Mutating a minibinder against a DinB family protein

The target was a DinB family protein from a Gammaproteobacteria bacterium.

Target sequence: MSDRADSGGRTGRLIDGCIDCVDRCGELLNGMPGEVFASRGDGNSSIGAHVRHIVDRYQCVLNGLAVGCIDYDDRKRGTSVETDVRVAAGALAETRGRFENLDLDACGAEISVRELVHYNGEPTVAASTLDRELMGLITHSIHHLAIIAMIARSASFSVPPNLGKAPSTIAAE

Starting binder sequence: SGGPEDEAEEIRQLLAIASFPFFLEEYPGDPERVAEQEAEVRELLDRLGLERIRARFVEEFGDENGEDFYRDILAALEALSS

Predicted starting complex, target first:
Amino acid sequence: MSDRADSGGRTGRLIDGCIDCVDRCGELLNGMPGEVFASRGDGNSSIGAHVRHIVDRYQCVLNGLAVGCIDYDDRKRGTSVETDVRVAAGALAETRGRFENLDLDACGAEISVRELVHYNGEPTVAASTLDRELMGLITHSIHHLAIIAMIARSASFSVPPNLGKAPSTIAAE
Amino acid sequence: SGGPEDEAEEIRQLLAIASFPFFLEEYPGDPERVAEQEAEVRELLDRLGLERIRARFVEEFGDENGEDFYRDILAALEALSS
């Protein structure tokens, strides 16, 4: 039987990965002009919109762990995270703190997930695990960090070379 | 690439395509805006070619992430066709 140290270690490594994505995002925002953060360079979305989206999903996970059901459509509305780089940095720091202080012993390994999975459909509820959803947070965050990196580069703002790359891609390089 | 202007334009085109699934998440109640953006993305894909876009995503985002972006674009467009 797989030992509990490997299972607990795996969840801890996933938590570290989630925190790393938040830390990389916060580091990028440090010193970023508000115009760069809020500008919609492609006409569709800004760095701010993507940061808000990352924060929203992290918060959905954190809020859902207490009740054993993560609702990815239950997002906070009306914040200025998308438009104000200082507010966004604060939200990232708050989210980081919640993940850092997460009591893993109080979290169930089995959880349910609610999310709209088809653009014109109804929300779906599915069985999942904590580890699977943490993996999803990491991949989801890296996806948006990749777009954030492209927007920032297009605005001539300096970006770490590995921002938005999967760990497996970085290791292979 | 044919120079700085062509390279900058290609990056703008890649951004427009890569951002499309996120655009759909953000504008579900605006069918005219969705149709307009879908038409732009489809025109870009037709003109540039799916394999070139896939290759550019892999170059920009790495093998795994680039393939994910490519798959997400195709899935988003398929969903709109139904």
């Amino acid at each position: 039987m797989s030992d509990r140290a490997d299972s607990g270690g795996r969840t801890g490594r996933l938590i570290d990965g989630c925190i790393d994505c938040v830390d990389r995002c916060g580091e990028l925002l440090n010193g970023m002009p508000g115009e760069v953060f809020a500008s919609r360079g492609d006409g569709n979305s800004s760095i701010g919109a993507h940061v808000r989206h990352i924060v929203d999903r992290y918060q959905c996970v954190l809020n859902g762990l207490a009740v054993g059901c993560i609702d990815y459509d239950d997002r906070k509305r009306g914040t200025s995270v998308e438009t104000d780089v200082r507010v966004a940095a604060g939200a990232l720091a708050e989210t980081r703190g919640r993940f850092e202080n997460l009591d893993l012993d109080a979290c169930g390994a089995e959880i349910s997930v609610r999310e709209l999975v088809h653009y014109n459909g109804e929300p779906t509820v599915a069985a999942s695990t904590l580890d699977r959803e943490l993996m999803g947070l990491i991949t989801h965050s890296i996806h948006h960090l990749a777009i954030i990196a492209m927007i920032a580069r297009s605005a001539s703002f300096s970006v770490p070379p590995n921002l938005g790359k999967a760990p497996s891609t970085i290791a292979a390089e | 690439s044919g120079g700085p202007e062509d390279e900058a334009e290609e990056i703008r085109q890649l951004l427009a395509i890569a951002s499309f699934p996120f655009f759909l998440e953000e504008y579900p109640g605006d069918p005219e805006r969705v149709a307009e953006q879908e038409a732009e993305v489809r025109e870009l894909l037709d003109r540039l070619g799916l394999e070139r876009i896939r290759a550019r995503f892999v170059e920009e985002f790495g093998d795994e992430n680039g393939e994910d972006f490519y798959r997400d674009i195709l899935a988003a467009l398929e969903a709109l066709s139904s």

All structures were modelled, and every effect on binding is a prediction rather than a measurement.

Round 1. The starting binder received L15M+E25N+D63Y. Its L15, in helix 1, lay against target M150 and I151, while E25 and D63 only grazed target H53 and T169. I would call the combination a heavy loser for predicted binding, and it was discarded. M15 kept both partners and Y63 remained peripheral, but N25 had no stable contact and binder I11 lost target M150. No single mutation could be blamed.

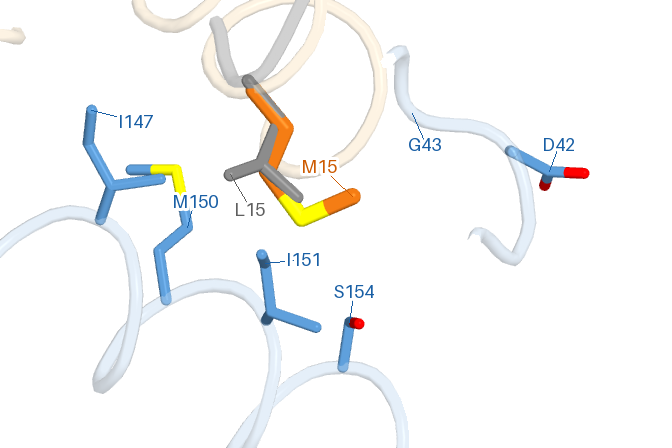
L15M near target M150 and I151, with the old side chain in gray, the new one in orange and target residues in blue. These views use one predicted model apiece and draw its polar contacts as dashes; only those that persist from model to model count as bonds in the text.

Round 2. F69M replaced a helix 4 phenylalanine that rested on target H143, A146 and I147. Predicted binding strength grew, and the variant became the parent. M69 retained only H143 and A146, but binder E60 gained a salt bridge to target R153, and binder F61 and N65 reached target G164 and I142. The flexible methionine may have let its neighbors settle more closely.

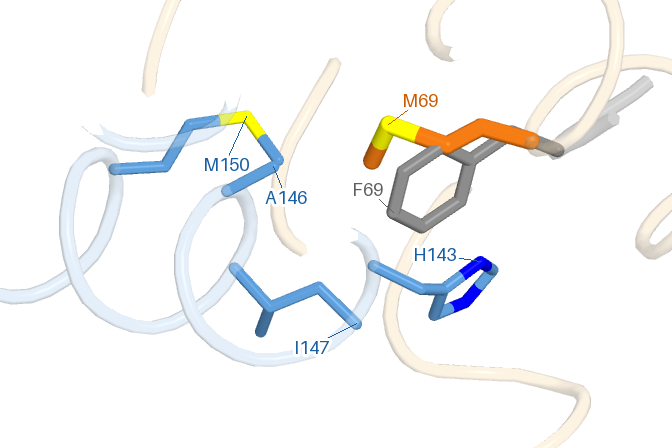
F69M beside target H143, A146 and I147.

Round 3. S19D+F22E+E25P altered helix 1. S19 had skimmed target N44, S45 and I147, F22 had nestled among target S45, A49, H50, H53 and H144, and E25 had hydrogen-bonded to H53. The variant was predicted to perform far worse than the parent and was dropped. No reliable bound arrangement emerged. Placing a charge in the phenylalanine's pocket or a proline in the helix could have been responsible, but the effects were not separable.

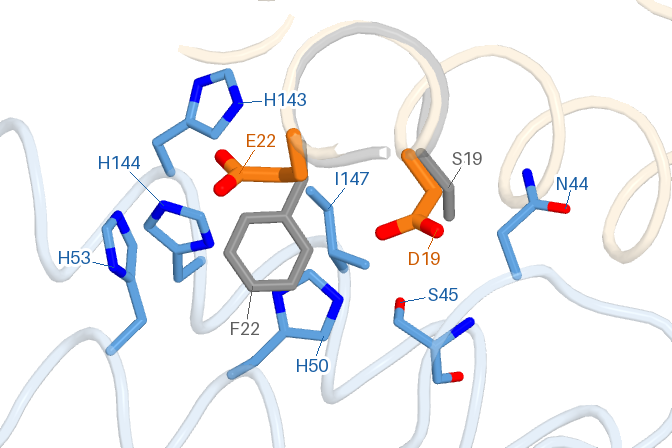
F22E and S19D laid onto the parent's pose, near target S45, H50, H53 and H144.

Round 4. F61D changed a helix 3 residue that contacted target A146, M150 and G164. In silico, affinity declined steeply, so the parent stayed. D61 reached only A146, and the salt bridge from binder R12 to target D42 disappeared. A short, charged side chain probably could not cover the largely nonpolar patch that the ring had spanned.

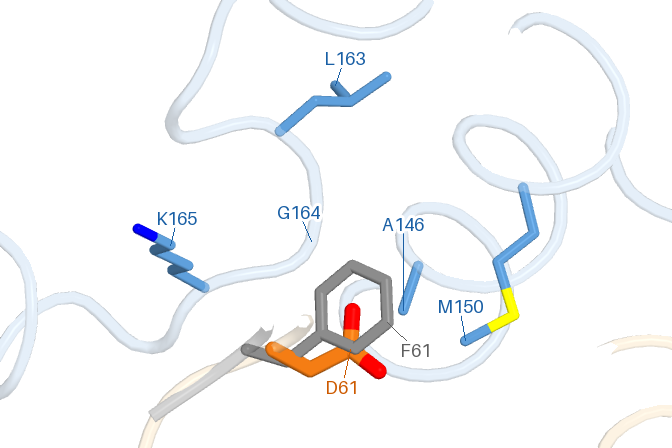
F61D beside target A146, M150 and G164.

Round 5. I73F enlarged a helix 4 residue with no persistent target contact. This form was predicted to grip the target less tightly and was set aside. F73 also stayed off the target, yet binder E60, F61 and E64 lost their contacts with target R153, G164 and A166, while a few others formed. The extra bulk may have acted indirectly by disturbing the binder's own packing.

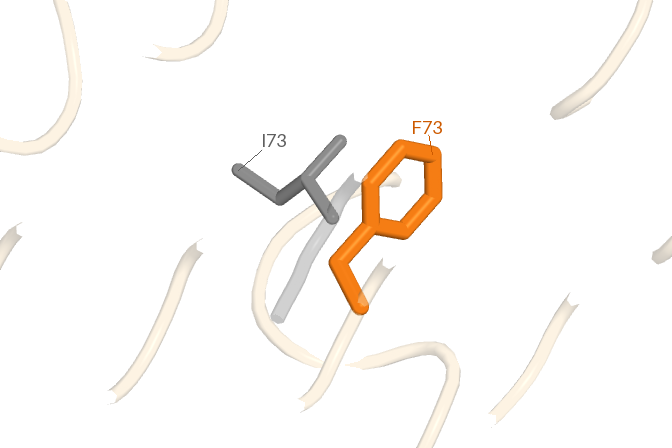
I73F, with no target residue close enough to be drawn.

Round 6. G62A added a methyl group in the loop between helices 3 and 4, where glycine had only brushed target T169. I would call it a major loser for modelled binding, and it was not kept. A62 met target K165, but despite this and other gains, nearby binder F61 and E64 lost target G164 and A166. The turn may depend on backbone angles that glycine adopts more easily than alanine.

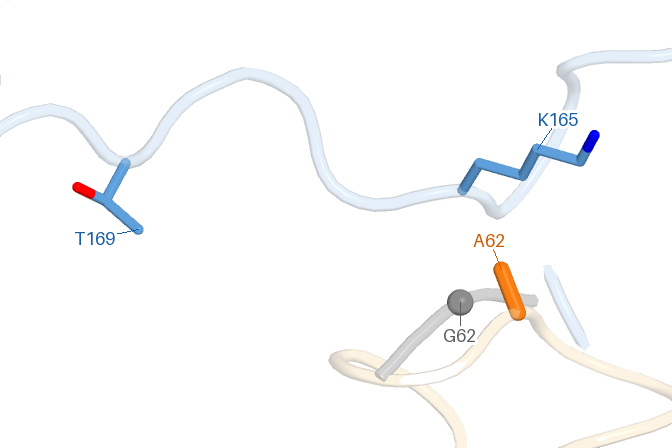
G62A near target K165 and T169.

Round 7. In S19A+E60N+F61M, the outgoing residues were S19, loosely adjacent to target N44, S45 and I147; E60, paired with target R153; and F61, lying on target A146, M150 and G164. Predicted binding strength shrank sharply, leaving the parent in place. A19 remained marginal, neutral N60 lost the salt bridge, and M61 held only A146. The last resembled round 4, although any of the three mutations could have contributed.

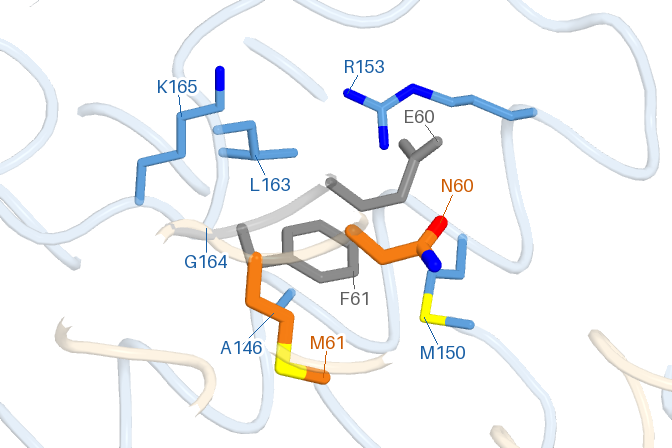
F61M and E60N near target A146, M150, R153 and G164.

Round 8. L15M+E60Q+N65Y replaced the leucine on target M150 and I151, the glutamate paired with target R153, and a helix 4 asparagine that touched target I142 and hydrogen-bonded to the backbone of target G164. Against the target, the modelled variant performed far worse than the parent and was rejected. Its placement was too uncertain to assign contacts. Removing two polar links at once was a plausible cause, though L15M could not be excluded.

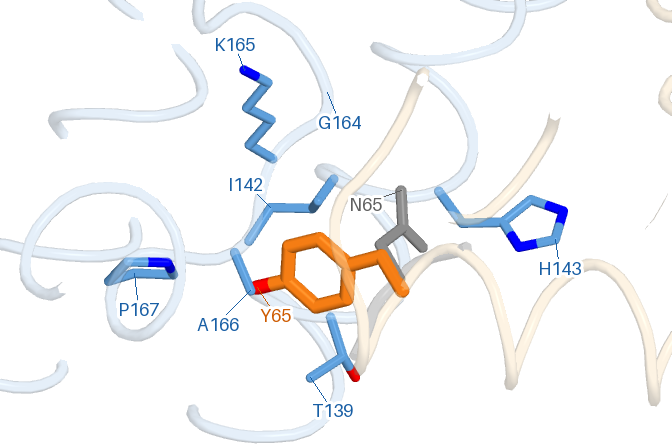
N65Y laid onto the parent's pose, near target I142, H143 and G164.

Round 9. M69Q put an amide in place of the methionine lying on target H143 and A146. Computed affinity declined greatly, and methionine was retained. Q69 touched H143 and hydrogen-bonded to its backbone but left A146, while binder F61, E64 and N65 lost target G164, A166 and I142. Taken with round 2, this suggested that the site preferred a side chain both flexible and nonpolar.

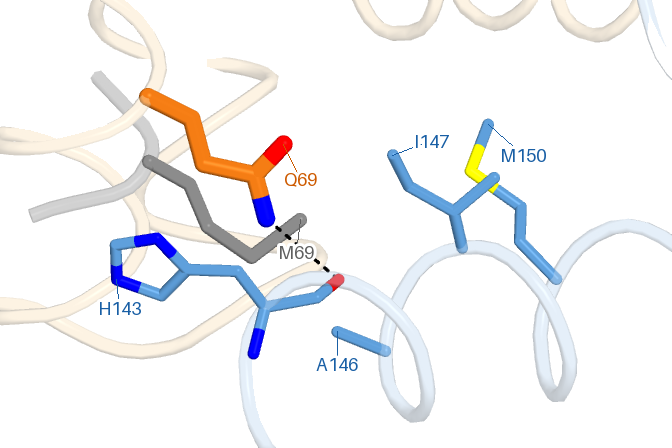
M69Q beside target H143 and A146.

Round 10. S19D alone changed the helix 1 serine that hovered near target N44, S45 and I147. This form was predicted to grip more tightly and became the parent. D19 hydrogen-bonded to the backbone and side chain of target S45 and to target H50. Binder D68 also gained a hydrogen bond to target H143, although binder R12 lost target D42. The carboxylate apparently reached donors that serine could not, which pointed to the other two mutations as the trouble in round 3.

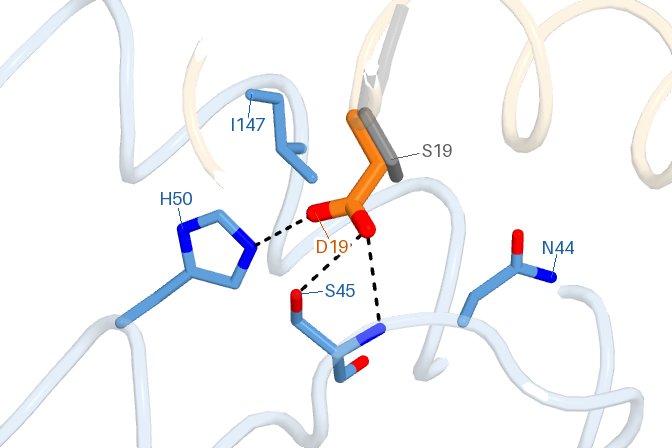
S19D beside target N44, S45 and H50.

Round 11. N65F exchanged the asparagine touching target I142 and bonded to the target G164 backbone. I would call it a severe loser for expected binding, and the parent stood. F65 lay against target I142, H143 and A166, but the hydrogen bond was gone, and binder E64 lost target A166 and S168. As may have happened with tyrosine in round 8, a large ring seemed a poor substitute for a small polar anchor.

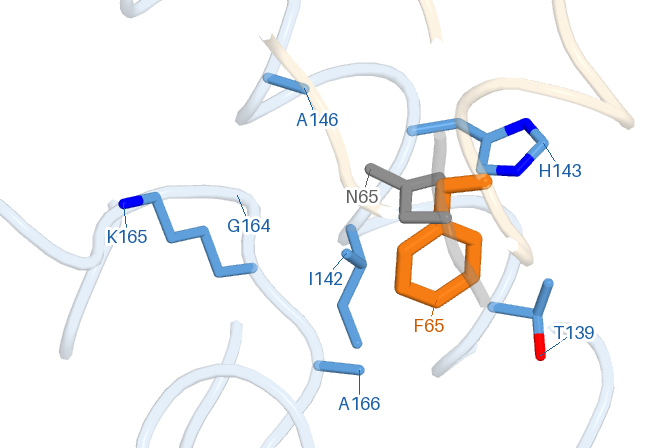
N65F among target I142, H143, G164 and A166.

Round 12. I11N+A16I+Q37K affected helices 1 and 2. I11 had rested on target M150 and R153, A16 had grazed target N44, and Q37 had lightly met target G43 and N44. Predicted binding strength grew, and all three mutations were carried forward. N11 largely withdrew, I16 settled against target D42, and K37 remained marginal. Binder R12 regained its salt bridge to D42, and binder A18 reached target M150. A closer fit to the D42 loop may have helped, but no mutation was isolated.

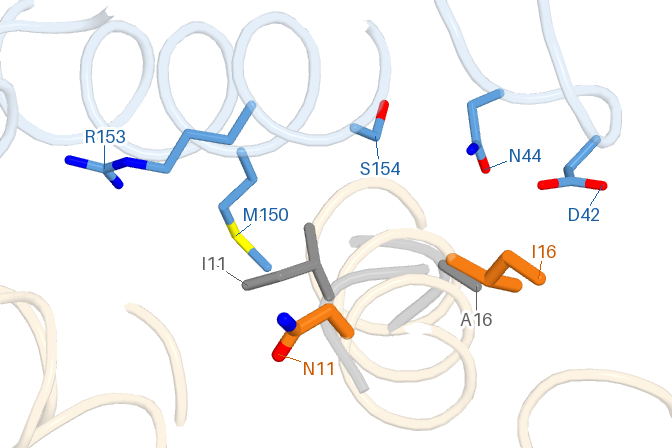
I11N and A16I near target D42, N44, M150 and R153.

Round 13. D19S reverted the aspartate that touched target N44 and hydrogen-bonded to target S45 and H50. The variant was predicted to perform worse than the parent, so aspartate stayed. S19 merely skimmed target I147, and binder F22 and Y27 lost target A49 and R40. The reversal supported the inference that the carboxylate secured this stretch of helix 1.

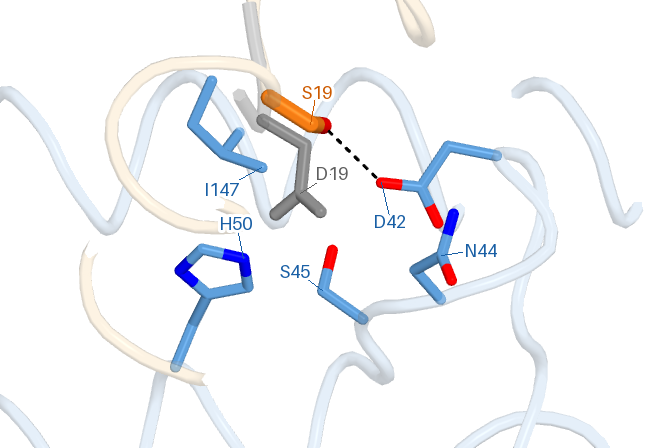
D19S near target S45, H50 and I147.

Round 14. K37Y+F61I+E64S replaced K37, at the fringe of target D42, G43 and N44; F61, on target A146, M150 and G164; and E64, which touched target A166 and hydrogen-bonded to target S168. In silico, affinity fell far below the parent's, and the variant was abandoned. Y37 stayed peripheral, I61 kept only A146, S64 had no lasting contact, and binder E60 lost target R153. Isoleucine probably lacked the ring's reach, though its effect was confounded with the others.

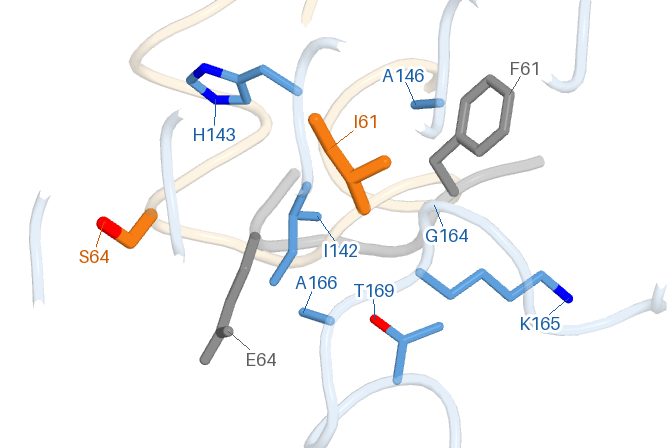
F61I and E64S near target A146, G164 and A166.

Round 15. L15V shortened the helix 1 leucine lying on target M150 and I151. This form was predicted to grip about as tightly as the parent, which was retained. V15 kept both contacts, and binder F57 also reached M150. The patch appeared to accept either branched nonpolar side chain.

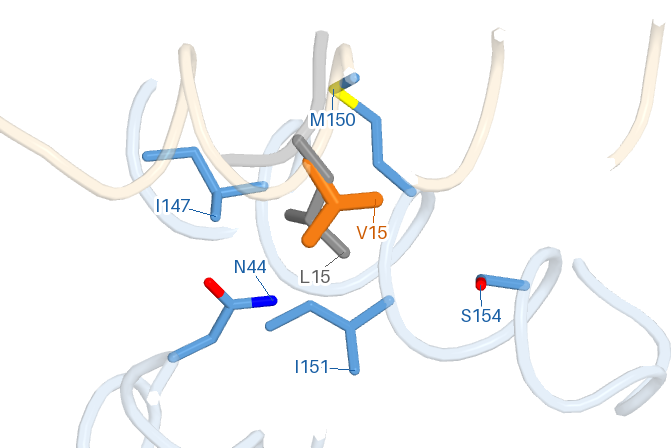
L15V beside target M150 and I151.

The best design overall came from round 12 and carried I11N+A16I+S19D+Q37K+F69M. It was predicted to bind far better than the starting binder, with a confidently modelled interface.

Final binder sequence: SGGPEDEAEENRQLLIIADFPFFLEEYPGDPERVAEKEAEVRELLDRLGLERIRARFVEEFGDENGEDMYRDILAALEALSS

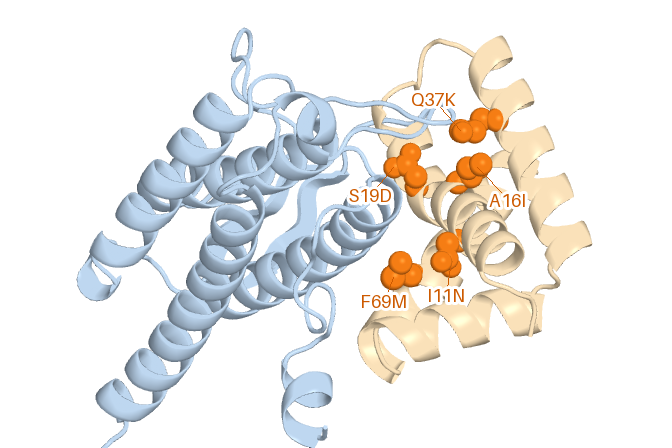
The final complex, with the target in pale blue, the binder in pale orange and side chains that differ from the start as orange spheres.

For this target, the predictions favored nonpolar cover of the helix bearing A146, M150 and I151. On the binder, that meant leucine or valine at 15, phenylalanine at 61 and methionine at 69. Binder F22 occupied the site around target H50, H53 and H144, though it was never mutated alone.

The predictions also favored polar anchors, most clearly binder D19 against target S45 and H50, and binder N65 against the target G164 backbone. Less directly tested were binder R12, E26, E60 and E64, paired with target D42, R52, R153 and S168, respectively, and binder I16 on D42.

The models argued against smaller or charged replacements at binder position 61, glutamine at 69 and aromatic rings at 65. They also disfavored added bulk at binder G62 and I73, which seemed to shape the interface while making little or no contact with the target.